Q: The target is the protein-export protein SecB from Gammaproteobacteria: MAEQNKADTESATAQAAAKAATQADATQQFKIQRVYLKDVSYESPKSPSVFLGKANWQPNLSLQLNTESFKYPDDIFEVVLTVSATVKLEEEIAYLVEIKQAGLFLVKGLEPGRLGQMLGSFCPNLLFPFAREEIATLVQKGGFPQLLLDPVNFDALYAQHVEAAKQNAPAPETPQ

The starting minibinder is: GRRRYRYEAYFRVNGEEPEYVAIAEADSLIPPELVLEALRHYQALQHGVDPSAVTLVRVRVEELQ

This is the structural model for those sequences.
């Protein structure tokens, strides 16, 4: 009797959890539909002469990050993370690489401001490891020392973007 | 092809009852850790709290056909 009653209770609990999950699935959704490479460019304008010199490898990296999102029907969003890296030896470009890493997301059940935080910060953060890997691979295939990009604080970048947008109102009559 | 998975993740907010469920789908290219982290952030945004206030209690993972 006790063993049967416990089994019945556990079964009922499992059924209640399944029902709650089904209801959440109808109203609160986050889906990663697809992660894909949207665009790739790589250029090594000084090869092979860059490999023939005797200078030490002391690269100067210039890194730019840009994030865009595009709305589609049914709460679907494309987030595109653009990572652009230019590496110079002294004043000459050794290579340039640009990756557009995209993801297609369904995001349902968030208010607009919170949706913006998700699309502008967390979704790019999810995409970054994929872009980082592609850049590392392309640079290595280009014959250069491996380039592994450091982690990026996308929360901070999004906060800067939001703050800059607030200051995009008509400029005050400040001299400059 | 690529296998798809459904995640049912249960969270506690501020260490308190009740548990809240969040649902995600992702294919096998996405490490499970990233999916669960996404759900924790999604849940934090739903409740208007910092992600550190949202704790994963348990998860059920189901392969989709």
């Amino acid at each position: 009797m006790a063993e049967q009653n416990k089994a019945d209770t556990e079964s009922a609990t499992a059924q209640a959890a399944a029902k709650a999950a089904t209801q959440a699935d109808a109203t609160q959704q986050f889906k990663i539909q697809r992660v894909y490479l949207k665009d790739v460019s790589y250029e090594s304008p000084k090869s092979p002469s860059v490999f023939l010199g005797k200078a030490n490898w002391q690269p100067n990296l210039s890194l730019q990050l840009n994030t865009e999102s595009f709305k589609y029907p049914d709460d679907i969003f494309e987030v595109v993370l653009t990572v652009s890296a230019t590496v110079k030896l002294e004043e000459e470009i050794a290579y340039l690489v640009e990756i557009k890493q995209a993801g297609l997301f369904l995001v349902k059940g968030l208010e607009p401001g919170r949706l913006g935080q998700m699309l502008g910060s967390f979704c790019p953060n999810l995409l970054f490891p994929f872009a980082r890997e592609e850049i590392a691979t392309l640079v290595q295939k280009g014959g250069f020392p491996q380039l592994l990009l450091d982690p990026v604080n996308f929360d901070a970048l999004y906060a800067q973007h939001v703050e800059a947008a607030k200051q995009n109102a008509p400029a005050p009559e400040t001299p400059q | 092809g690529r296998r798809r998975y459904r995640y049912e993740a249960y969270f506690r907010v501020n260490g308190e009852e009740p548990e809240y469920v969040a649902i995600a789908e992702a294919d096998s290219l996405i490490p499970p850790e990233l999916v669960l982290e996404a759900l924790r952030h999604y849940q934090a945004l739903q409740h208007g709290v910092d992600p550190s206030a949202v704790t994963l209690v348990r998860v059920r993972v189901e392969e989709l056909q």

A: All structures and binding effects here are computed, and none has been measured.

Q: The first trial edits the binder's helix with Q46L/H47Q. Gln46 touches target Leu110 and hydrogen-bonds with Gly109 and Arg114, while His47 only grazes Arg114. What happens?

A: The pair is predicted to boost binding and becomes the parent, the design that further edits build on. Leu46 gives up the hydrogen bonds but rests against target Gln28, Gly109 and Leu110, and binder Tyr42 gains a hydrogen bond to Gln29. Gln47 stays peripheral. Nonpolar packing may suit this spot, though neither edit is tested alone.

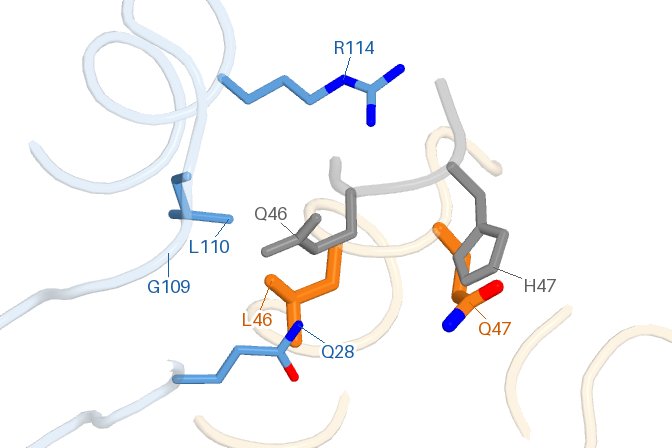
Q46L/H47Q beside target Gln28, Gly109, Leu110 and Arg114, with old side chains gray, new ones orange and target residues blue. Each close-up shows one of several predicted models, with close polar atoms joined by dashes; the text counts only contacts that most of the models share.

Q: What about Y20H/L46K? Tyr20, on the second strand, has no lasting target contact, and Leu46 has those just described.

A: This is predicted to diminish binding. His20 stays free, while Lys46 keeps target Gln28 and Leu110 but loses Gly109. A charge probably suits Leu110's neighborhood less than leucine does.

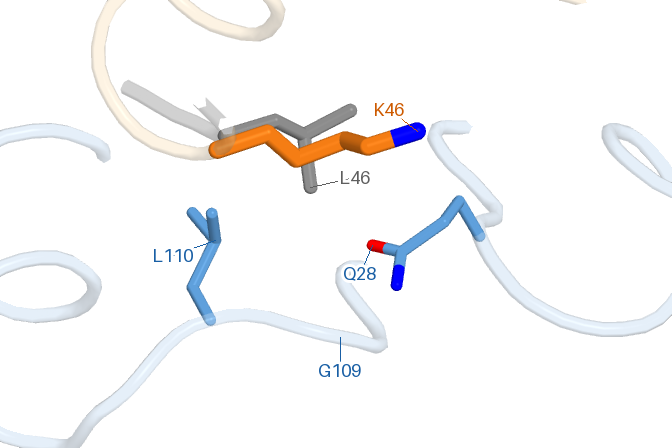
L46K with target Gln28, Gly109 and Leu110.

Q: Next is I23T/Q43F. Ile23, on the second strand, touches target Asp25 and pairs its backbone with Phe30. Gln43, on the helix, has no steady partner.

A: A large boost in binding is predicted, making this the new parent. Thr23 only brushes target Phe30 and Phe43 finds no partner, so their own contacts don't explain it. Elsewhere, binder Leu34 now meets target Leu126 and Pro129, and binder Val35 meets Ile32, perhaps reflecting a better-seated helix.

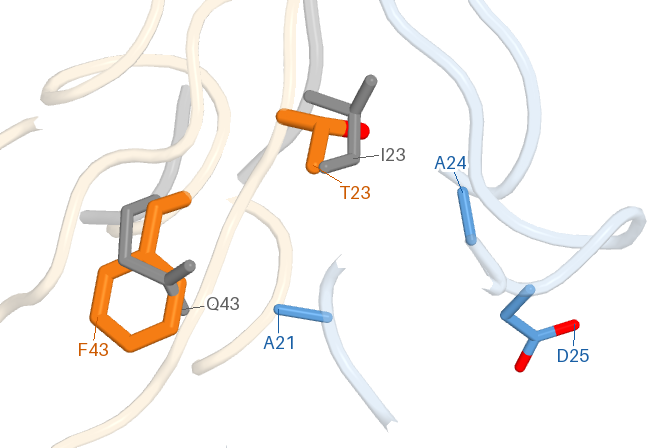
I23T/Q43F with target Ala21, Ala24 and Asp25.

Q: And R2E/L39Q? Arg2, in a loop, lies near the like charge of target Arg34, and helix residue Leu39 grazes Phe30.

A: Predicted binding diminishes, even with that repulsion removed. Glu2 finds no steady partner and Gln39 still grazes target Phe30, so the contacts leave the loss unexplained.

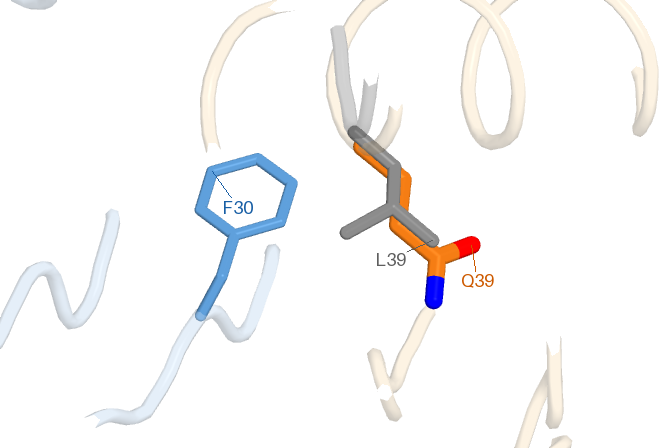
L39Q with target Phe30.

Q: In Y42S/R60L, Arg60 on the third strand has no lasting contact. Tyr42 hydrogen-bonds to the backbone of target Gln29 and Lys108 and nestles among Phe30, Val107, Leu110 and Met118. How does it fare?

A: Binding is predicted to diminish sharply, and the binder cannot be placed reliably. Serine is probably too small to fill that hydrophobic pocket or reach those backbone groups.

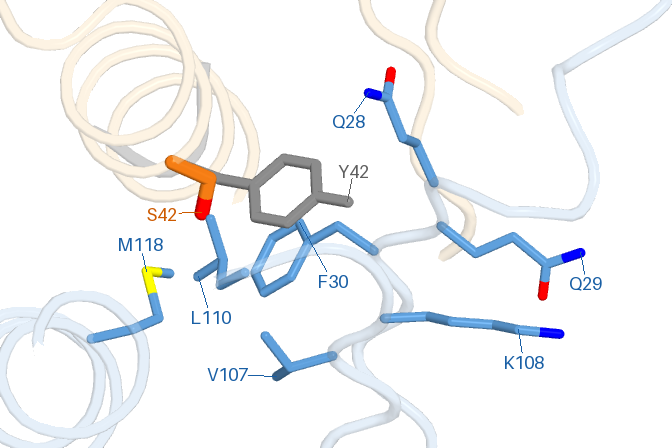
Y42S laid onto the parent's pose, with target Gln29, Phe30, Val107, Lys108, Leu110 and Met118.

Q: What does T23A/L34D do? Thr23 brushes target Phe30, and Leu34, on the helix, lies against Leu126 and Pro129.

A: It is predicted to diminish binding. Ala23 still brushes target Phe30, but Asp34 loses Pro129 and hardly reaches Leu126. A short, charged side chain is likely a poor match for this nonpolar patch.

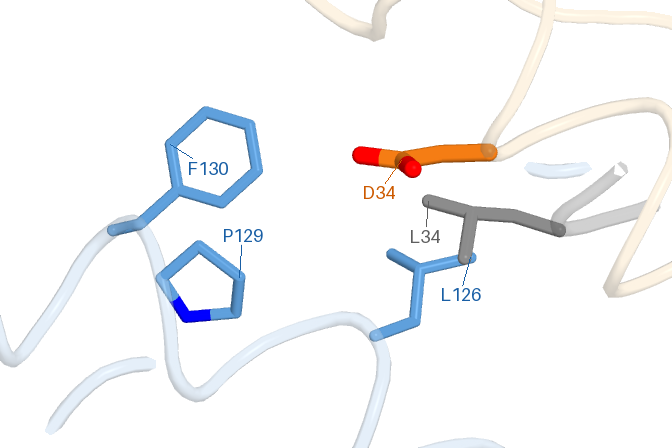
L34D with target Leu126, Pro129 and Phe130.

Q: T23D/I30Q changes Thr23 again, along with loop residue Ile30, which sits against target Ile32, Val35 and Phe130.

A: Here predicted binding is greatly diminished. Asp23 makes only glancing contacts, and Gln30 keeps target Ile32 and Val35 but loses Phe130. That hydrophobic cluster probably prefers a nonpolar partner, although the aspartate may contribute.

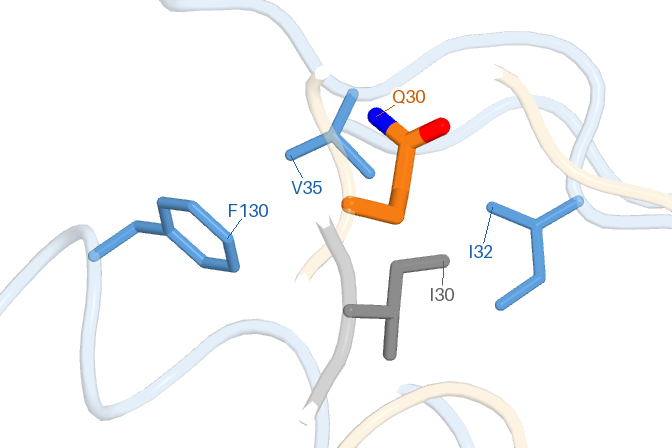
I30Q with target Ile32, Val35 and Phe130.

Q: How about Y10K/L45Y? Tyr10, on the first strand, has no steady partner. Helix residue Leu45 fits among target Leu110, Arg114, Met118 and Phe122, and its backbone hydrogen-bonds to Arg114.

A: These edits are predicted to diminish binding greatly, and the binder shifts. Lys10 stays free. Tyr45 gains target Gln117 but loses Phe122 and the hydrogen bond, and binder Glu25 loses its salt bridge to Lys31. The ring may be too bulky for the site.

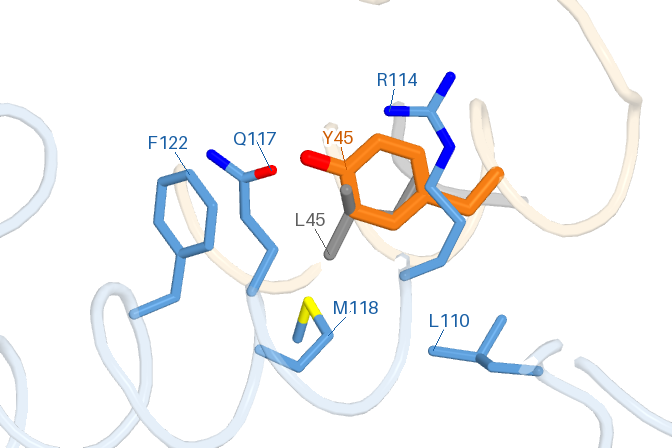
L45Y with target Leu110, Arg114, Gln117, Met118 and Phe122.

Q: And Y10D/L45I, at the same two positions?

A: Again, predicted binding diminishes steeply. Asp10 has no partner, and Ile45 also loses target Phe122 and the hydrogen bond. Leucine's shape may matter as well as its hydrophobicity, but both trials remove Tyr10, which could support the binder's fold.

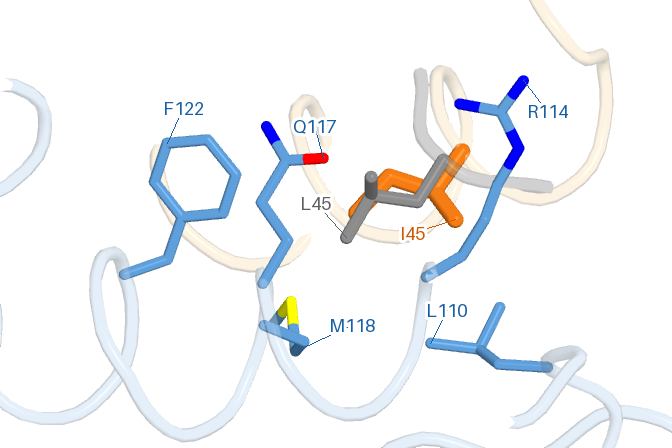
L45I with target Leu110, Arg114, Gln117, Met118 and Phe122.

Q: E25D/L45K edits Leu45 together with Glu25. That second-strand residue pairs its backbone with target Phe30 and Ile32 and forms the salt bridge with Lys31.

A: The prediction is greatly diminished binding, with no trustworthy arrangement of the complex. Lysine would bring a positive charge into a largely nonpolar site beside target Arg114, and the shorter aspartate might reach Lys31 less easily. Either could be responsible.

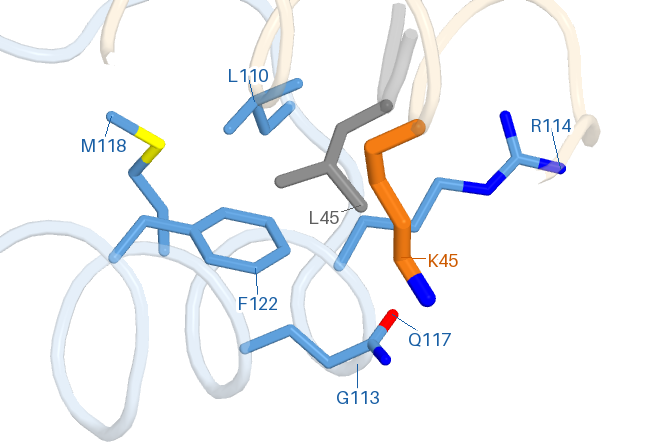
L45K laid onto the parent's pose, with target Leu110, Arg114, Met118 and Phe122.

Q: What of L34N/R60V? Leu34 covers target Leu126 and Pro129, while Arg60 has no steady contact.

A: That combination is predicted to diminish binding. Val60 stays free and Asn34 only skims both target residues. Since asparagine is neutral, the trouble at this position seems to go beyond charge to lost packing.

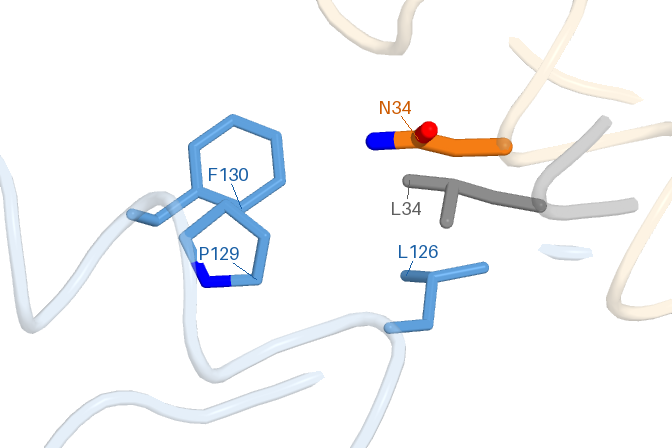
L34N with target Leu126, Pro129 and Phe130.

Q: Then comes D27Y/L34I, editing Leu34 along with Asp27, which ends the second strand and grazes target Ile32 and Gln33.

A: Binding is expected to diminish greatly. Tyr27 meets target Arg34, Ile34 keeps Leu126 but loses Pro129, and binder Arg4 loses its hydrogen bonds. Isoleucine's branching may fit less well, or the new ring may disturb the strands.

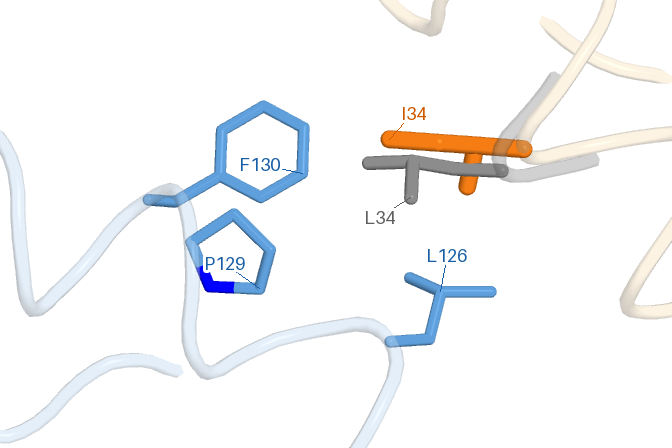
L34I with target Leu126, Pro129 and Phe130.

Q: What happens with R2E/E25I? Arg2 is near target Arg34, and Glu25 provides strand pairing and the Lys31 salt bridge.

A: The model predicts diminished binding. Ile25 keeps the pairing and still touches target Lys31 but cannot form a salt bridge, which plausibly costs something. However, Glu2, again without a partner, also appeared in an earlier loss.

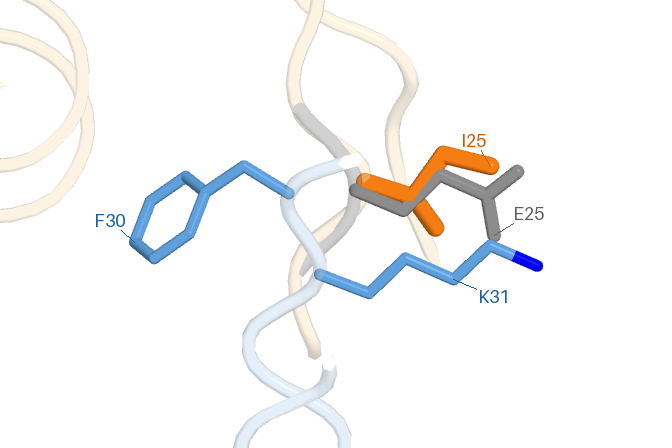
E25I with target Phe30 and Lys31.

Q: And R4Y/I30K? Arg4, on the first strand, hydrogen-bonds to the backbone of target Ile32 and Gln33. Ile30 contacts Ile32, Val35 and Phe130.

A: The pair is predicted to diminish binding severely, and the pose shifts. Tyr4 loses the hydrogen bonds and merely grazes target Arg34. Lys30 trades Phe130 for Arg34, a like charge. Both changes probably loosen the grip on the target's strand.

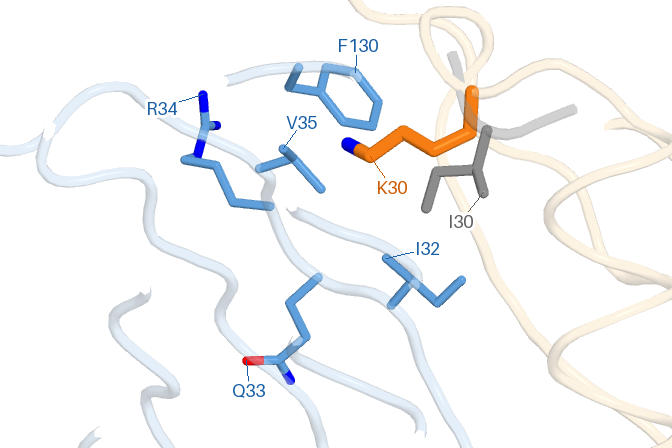
I30K with target Ile32, Arg34, Val35 and Phe130.

Q: V35M/Y42V alters the helix at Val35, which touches target Ile32, and at Tyr42, in its pocket by Val107 and Met118.

A: Predicted binding is much diminished, and the binder docks differently. Met35 meets target Val35 and Phe130, while Val42 lies against Phe30, Ile32 and Leu126. Valine likely lacks the reach to anchor the original pose.

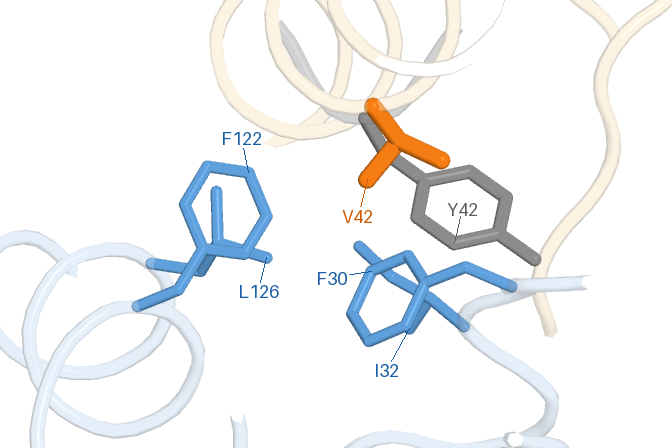
Y42V with the parent laid onto the new pose, showing target Phe30, Ile32, Phe122 and Leu126.

Q: How does E8D/L29R do? Glu8, on the first strand, has no lasting contact, and loop residue Leu29 brushes target Phe130.

A: Binding is predicted to stay about the same, so the parent is kept. Asp8 remains free and Arg29 likewise brushes target Phe130. Both positions seem peripheral enough to tolerate these edits.

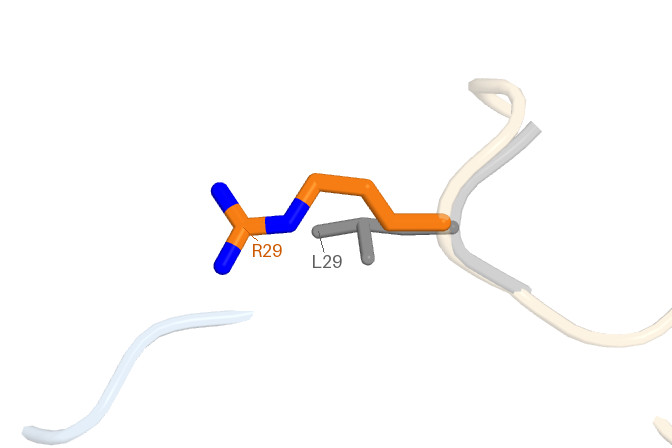
L29R, with no target residue close enough to draw.

Q: What about R4Q/Y42L? Arg4 hydrogen-bonds to target Ile32 and Gln33, and Tyr42 to Gln29 and Lys108 from its pocket.

A: This is predicted to diminish binding greatly, leaving the binder's placement uncertain. Leucine lacks tyrosine's ring and hydroxyl, and glutamine lacks arginine's reach, so both anchors may suffer.

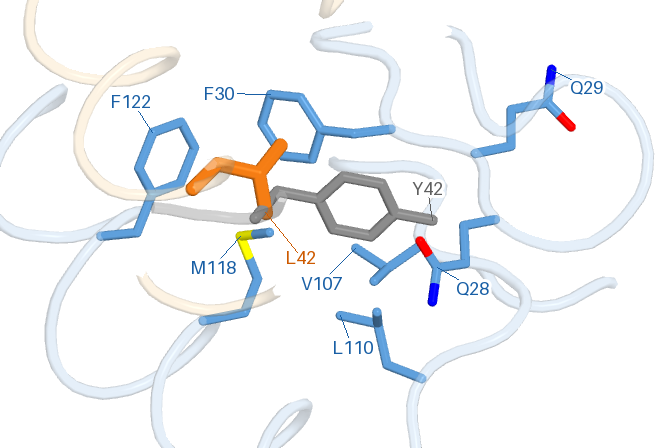
Y42L with target Gln29, Phe30, Val107, Leu110, Met118 and Phe122.

Q: Which design is best overall?

A: The one carrying I23T/Q43F/Q46L/H47Q, which has a confidently modelled interface and is predicted to bind far better than the start: GRRRYRYEAYFRVNGEEPEYVATAEADSLIPPELVLEALRHYFALLQGVDPSAVTLVRVRVEELQ

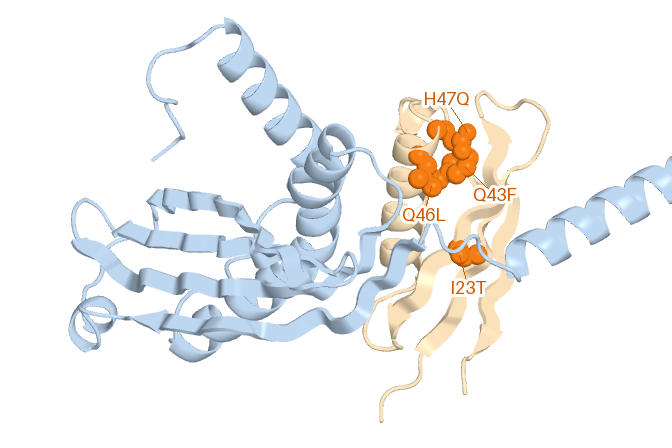
The final complex, with the target pale blue, the binder pale orange and side chains that differ from the start as orange spheres.

Q: What does this target want from a binder?

A: The predictions favor a strand paired with target Phe30 and Ile32, plus a helix covering the neighboring hydrophobic surface. On the binder's strands, they favor glutamate at 25 for target Lys31 and arginine at 4 for backbone hydrogen bonds. In the loop, Ile30 suits the cluster around target Phe130. On the helix, they favor Tyr42 for both packing and hydrogen bonding, with leucines at 34, 45 and 46. Thr23 and Phe43 accompany the largest predicted gain, for unclear reasons.

The predictions argue against polar or charged side chains at binder positions 30, 34 and 45, lysine at 46, smaller residues at 42, and even isoleucine at 34 or 45. Because every edit comes paired with another, each single-position preference remains an inference.